The target is very short patch repair endonuclease from Pseudomonadota.

Target sequence: MDVVDAATRSRMMSGIRSANTKPEMIVRRYLHARGFRYRLHVRALPGSPDLVLPKYKVAVFVHGCFWHRHEGCRYATTPASNADRWKLKFDSNTARDARNASMLTAAGWRIIVVWECELKRDPEERLGSLVCEIVSRNGGNSLQSSEYQIQTYC

Starting nanobody, numbered sequentially along the chain: EVQLVESGGGLVQPGGSLRLSCAASGFTISNYANSWVRQAPGKGLEWIGTIFVDGSTYYNPSLKSLVTISRDNSKNTLYLQMNSLRAEDTATYYCAAHKLKRSGVIIYAFGYWGQGTTVTVSS

All structures and binding outcomes here are predictions drawn from computer models of the interface, and none is a measurement.

Round 1. Does binding rise after the substitution F110E in the binder's CDR3?

Prediction: Yes, it is expected to rise above that of the starting design. Neither the phenylalanine nor the glutamate keeps a steady hold on the target, so the contacts do not explain the gain from this change of an aromatic ring to a negative charge. The F110E variant becomes the reference, the best design so far and the one on which the next round builds.

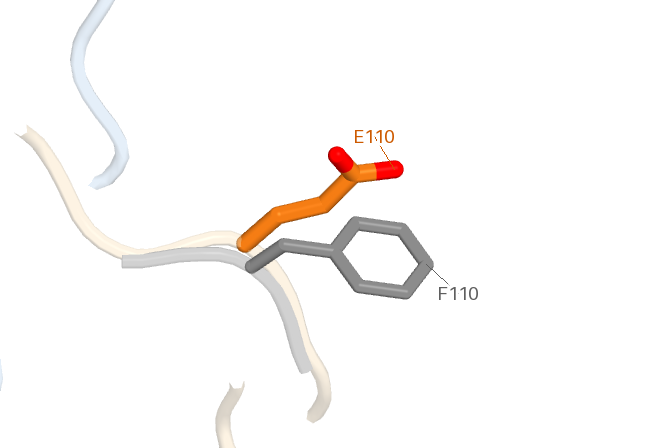
The binder's F110E is shown with the old side chain gray and the new one orange, while target residues, blue in the close-ups, are too distant to appear here. In every panel, a dashed line is a polar contact in that particular model; the description keeps to bonds found in a majority of the models.

Round 2. How does I106E+I107Y alter the way the binder recognises the target?

Prediction: Modelled recognition is about the same. In the reference CDR3, I106 rests against target E133, while I107 lies against target I111 and forms a backbone hydrogen bond with it. The new E106 only grazes target N138, and Y107 only grazes target T105. The backbone bond between binder V105 and target V113 also disappears. The contacts do not show why these losses cost so little, and the reference stays as it is.

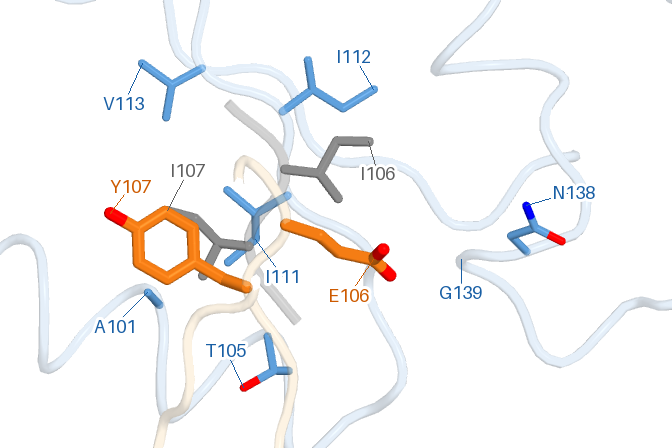
The binder's I106E+I107Y is shown with target residues including T105, I111, V113 and N138.

Round 3. Should we expect A109Q to leave binding intact, or change it?

Prediction: Expect a large change for the worse. In the reference, the methyl group of CDR3 residue A109 sits against T105 on a target helix. With glutamine there, the binder cannot be placed reliably on the target. A reasonable inference is that this spot has little room for a longer, polar side chain. A109 stays.

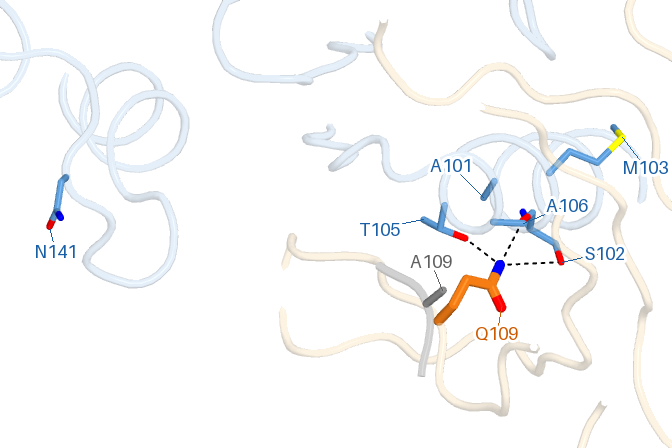
The binder's A109Q is shown with target residues including S102, T105, A106 and N141.

Round 4. Where does the Y58H+I106P variant stand relative to the reference?

Prediction: Far behind in computed binding. In the reference, CDR2 residue Y58 hydrogen-bonds to target R99 and lies against both R99 and M103, while binder I106 meets target E133. The variant has no dependable docked arrangement. Histidine has a shorter reach than tyrosine, and proline may distort the stretch of CDR3 that pairs with a target strand. Either could be responsible, and neither is kept.

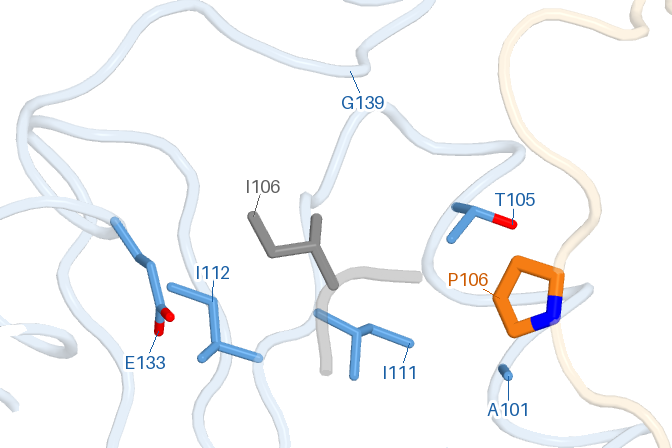
The binder's I106P is overlaid on the reference pose, with target residues including I111, I112 and E133.

Round 5. Does binding rise after Y58E+Y108A?

Prediction: Yes, predicted binding rises. Binder E58 still touches target M103 but gives up the tyrosine's hydrogen bond and packing with target R99. In CDR3, Y108 lies against target G139 and G140, whereas A108 meets G140 and N141. The backbone of binder A109 gains hydrogen bonds to target N141 and S142, and binder I106 reaches target G139, although binder F52 loses touch with target S102.

The smaller residue at 108 may let this part of the target approach the CDR3 backbone, but this round alone cannot divide the credit. Both substitutions join F110E in the new reference.

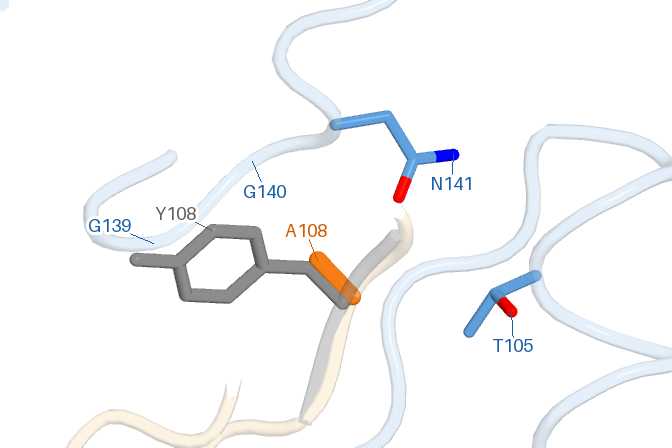
The binder's Y108A is shown with target T105, G139, G140 and N141.

Round 6. How does F52Y+V105Y+I106L alter recognition of the target?

Prediction: Modelled recognition worsens sharply. In the reference, CDR2 residue F52 lies against target R99 and M103. In CDR3, V105 both touches target V113 and pairs with its backbone, and I106 contacts target R110, E133 and G139. The variant yields no trustworthy placement. An added hydroxyl at 52, a much bulkier residue at 105 or altered branching at 106 could each disturb the fit. All three are dropped.

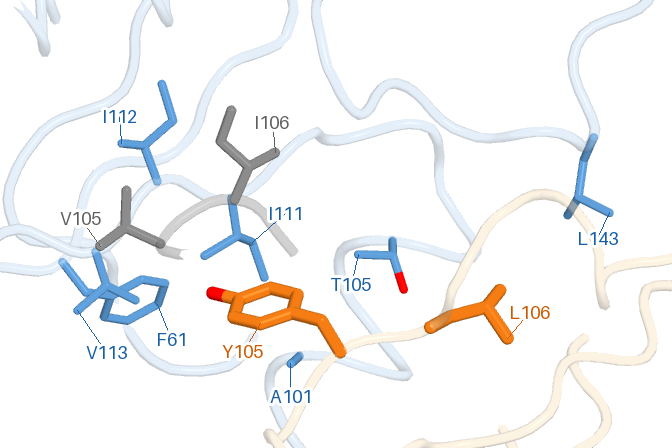
The binder's V105Y+I106L is overlaid on the reference pose, with target residues including I111, I112 and V113.

Round 7. Should we expect E58Y+A109G to preserve binding, or change it?

Prediction: Expect it to become much weaker. In the reference, binder E58 touches target M103, and binder A109 rests on target T105 while its backbone bonds to target N141 and S142. How the variant would sit on the target is uncertain. Tyrosine at 58 is compatible with the starting interface, so suspicion falls on A109G, though it is not tested alone. Glycine removes the methyl group and makes the backbone more flexible, which could unsettle the loop. The reference is unchanged.

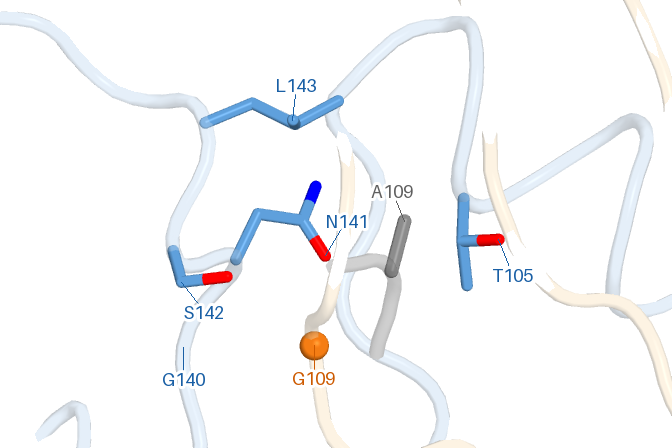
The binder's A109G is overlaid on the reference pose, with target residues including T105, N141 and S142.

Round 8. Where does F52L+K101F+V105S place the binder relative to the reference?

Prediction: Far behind in predicted binding. The substitutions remove the binder's aromatic ring from target R99 and M103, and put a polar serine in place of the valine beside target V113. CDR3 residue K101 has no lasting target contact to lose. No convincing complex emerges. Lost hydrophobic packing is a plausible cause, but no single substitution can be blamed, and none is carried forward.

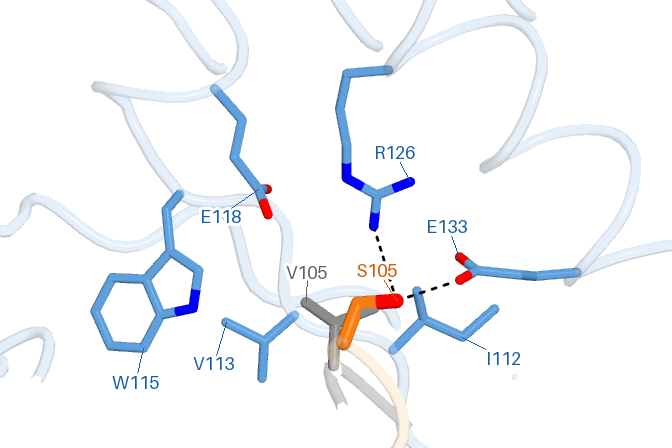
The binder's V105S is shown with target residues including V113, W115, E118 and R126.

Round 9. Does binding rise after A108Y?

Prediction: No, it is predicted to fall. Binder A108 sits against target G140 and N141, while the restored tyrosine meets target Y148. Binder I106 loses target G139, and the backbone of binder A109 loses its hydrogen bonds to target N141 and S142.

This reverses just one substitution from round 5, so it shows that alanine is favored over tyrosine at 108 in this background. The likely reason is that a small side chain leaves room for its neighbours to make contacts. A108 stays.

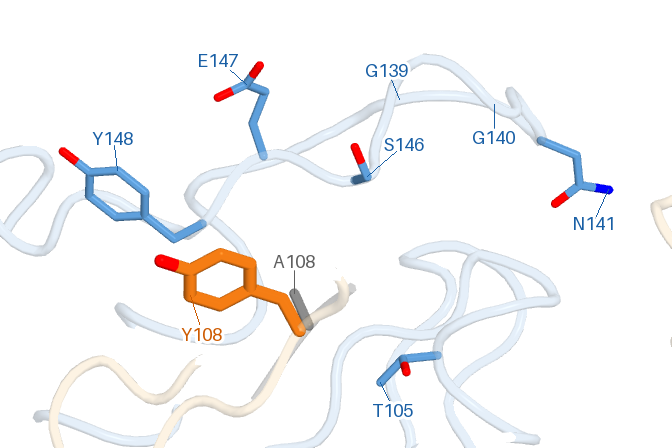
The binder's A108Y is shown with target residues including G139, G140, N141 and Y148.

Round 10. How does T28D+E58Y+A108S alter the way the binder recognises the target?

Prediction: Modelled recognition improves. Where binder E58 touches only target M103, Y58 also lies against target R99 and hydrogen-bonds to it. Binder F52 regains target S102. Binder S108 merely brushes target T105, without the alanine's contacts to target G140 and N141, and binder I106 loses target G139. Position 28 in CDR1 makes no steady contact as either threonine or aspartate.

Tyrosine offers both a broad ring and a hydroxyl, which plausibly suits a patch of methionine and arginine, but its share of the gain is not isolated. This variant, still carrying F110E, becomes the reference.

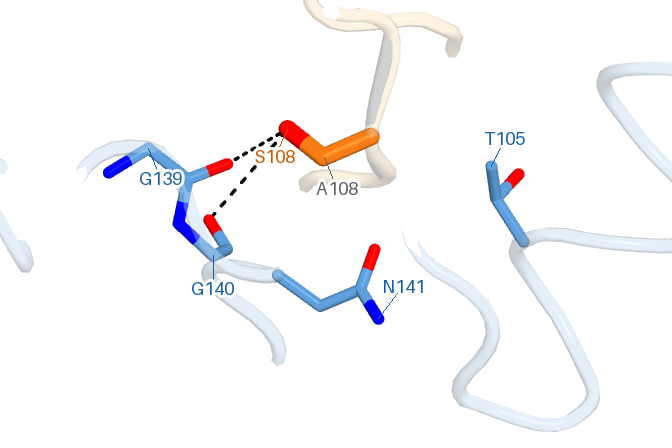
The binder's A108S is shown with target T105, G139, G140 and N141.

Round 11. Should we expect V105S+S108Y to leave binding intact, or change it?

Prediction: Expect a change for the worse. Binder S105 keeps the backbone bond with target V113 and adds a hydrogen bond to target R126, but loses the valine's packing against V113. Binder Y108 only skims target T105, as the serine does, along with target Q149. The new polar bond may not repay the lost hydrophobic contact, and tyrosine at 108 is already disfavored in round 9, so either substitution could contribute. Neither is kept.

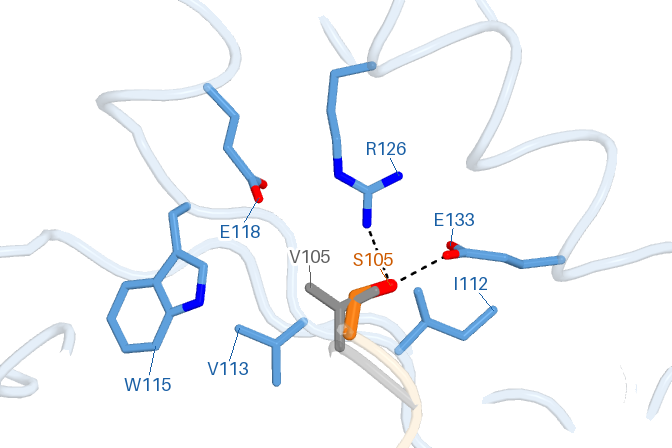
The binder's V105S is shown with target residues including I112, V113, R126 and E133.

Round 12. Where does the S35V variant stand relative to the reference?

Prediction: Far behind in computed binding. S35 in the binder's CDR1 makes only glancing contact with target A106, yet the valine variant has no reliable position on the target. So light a contact does not explain so large a loss. The branched, nonpolar side chain might crowd nearby binder residues that shape the binding surface. S35 stays.

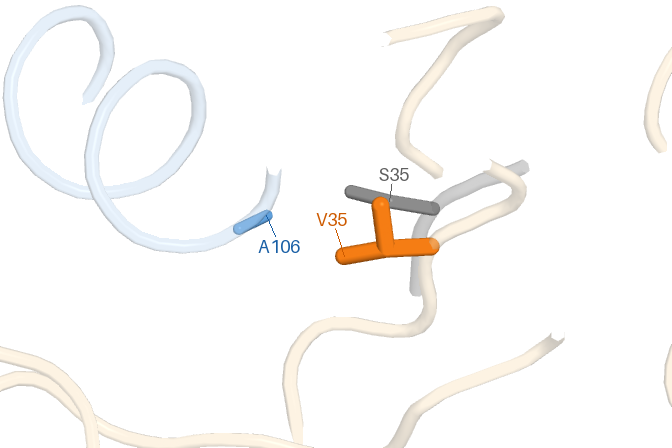
The binder's S35V is shown with target A106.

Round 13. Does binding rise after H98V?

Prediction: No, it is predicted to fall steeply. H98, near the start of CDR3, lies against S102 and A106 of the target, about a helical turn apart. With valine, the model settles on no credible complex. The shorter, branched side chain probably cannot cover this stretch of helix as the flat histidine ring does. H98 is retained.

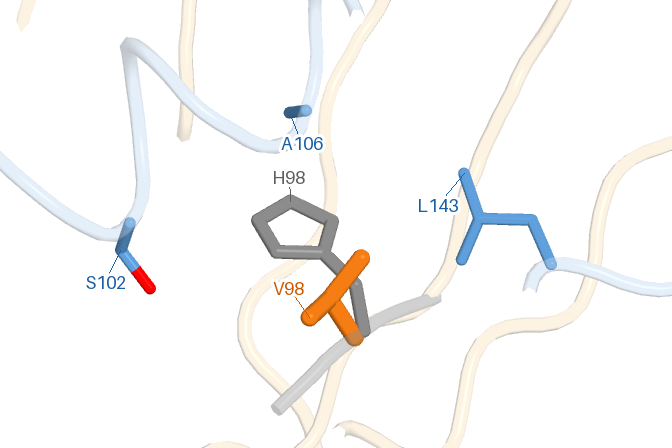
The binder's H98V is overlaid on the reference pose, with target S102, A106 and L143.

Round 14. How does F52R alter recognition of the target?

Prediction: Modelled recognition becomes far worse. Binder F52 spreads its ring over target R99, S102 and M103, and the arginine variant cannot be docked with confidence. Arginine removes the aromatic surface and would bring a positive charge close to target R99, so both poorer packing and repulsion are plausible. The reference keeps F52.

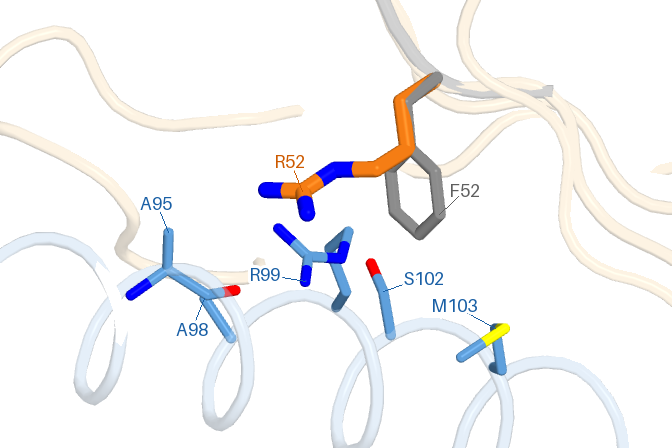
The binder's F52R is overlaid on the reference pose, with target residues including R99, S102 and M103.

Round 15. Where does F52L+K101Y+S108Y stand relative to the reference?

Prediction: Far behind in expected binding. In the reference, binder F52 covers target R99, S102 and M103, binder K101 has no steady partner, and binder S108 lightly touches target T105. The variant's placement is unresolved. Leucine is hydrophobic but lacks a flat ring, and its loss of packing is one possible cause. However, position 101 also changes and the disfavored tyrosine returns at 108, so the effects cannot be separated. The reference stands.

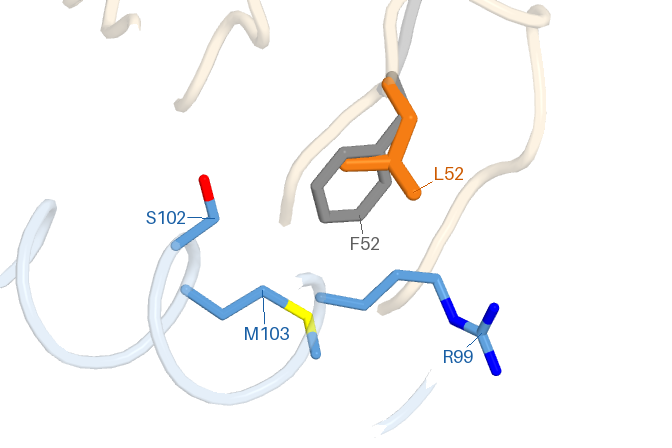
The binder's F52L is overlaid on the reference pose, with target R99, S102 and M103.

The best design in the series is the round 10 variant, which differs from the start by T28D+Y108S+F110E. Its predicted binding is far better than that of the starting nanobody, and its interface is modelled with confidence.

Final sequence: EVQLVESGGGLVQPGGSLRLSCAASGFDISNYANSWVRQAPGKGLEWIGTIFVDGSTYYNPSLKSLVTISRDNSKNTLYLQMNSLRAEDTATYYCAAHKLKRSGVIISAEGYWGQGTTVTVSS

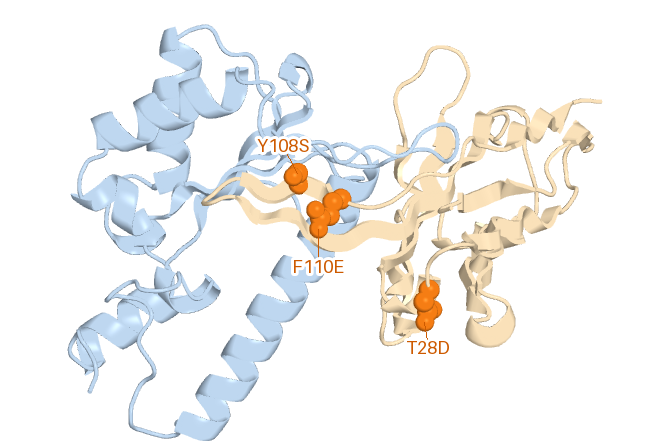
The whole final complex is shown with the target pale blue, the binder pale orange and the side chains of T28D+Y108S+F110E as orange spheres.

Against this target, the predictions favor a binder that covers the helical face from target A98 to A106. Binder W47, T50, F52 and Y58 gather around target M103, with Y58 also hydrogen-bonding to target R99. Binder H98, L100 and A109 cover the neighbouring surface. Single substitutions support phenylalanine over arginine at 52, histidine over valine at 98, alanine over glutamine at 109 and serine over valine at 35. Position 58 appears more tolerant, since the best design has tyrosine but glutamate also occurs in an improved variant.

Along the target strand, the best design pairs the backbones of binder V105 and I107 with target V113 and I111, and their branched hydrophobic side chains add packing. Between them, binder I106 meets target R110 and E133. The level result for I106E+I107Y suggests some latitude here. The predictions also favor a small residue at binder position 108 and, for reasons the contacts do not reveal, glutamate over phenylalanine at 110.

Beyond the unfavorable single substitutions at 35, 52, 98 and 109, the predictions argue against tyrosine at 108. Every variant that replaces the binder's F52 or V105 also falls behind, as do those with proline at 106 or glycine at 109, so these are best avoided too, although most are tested only alongside other substitutions.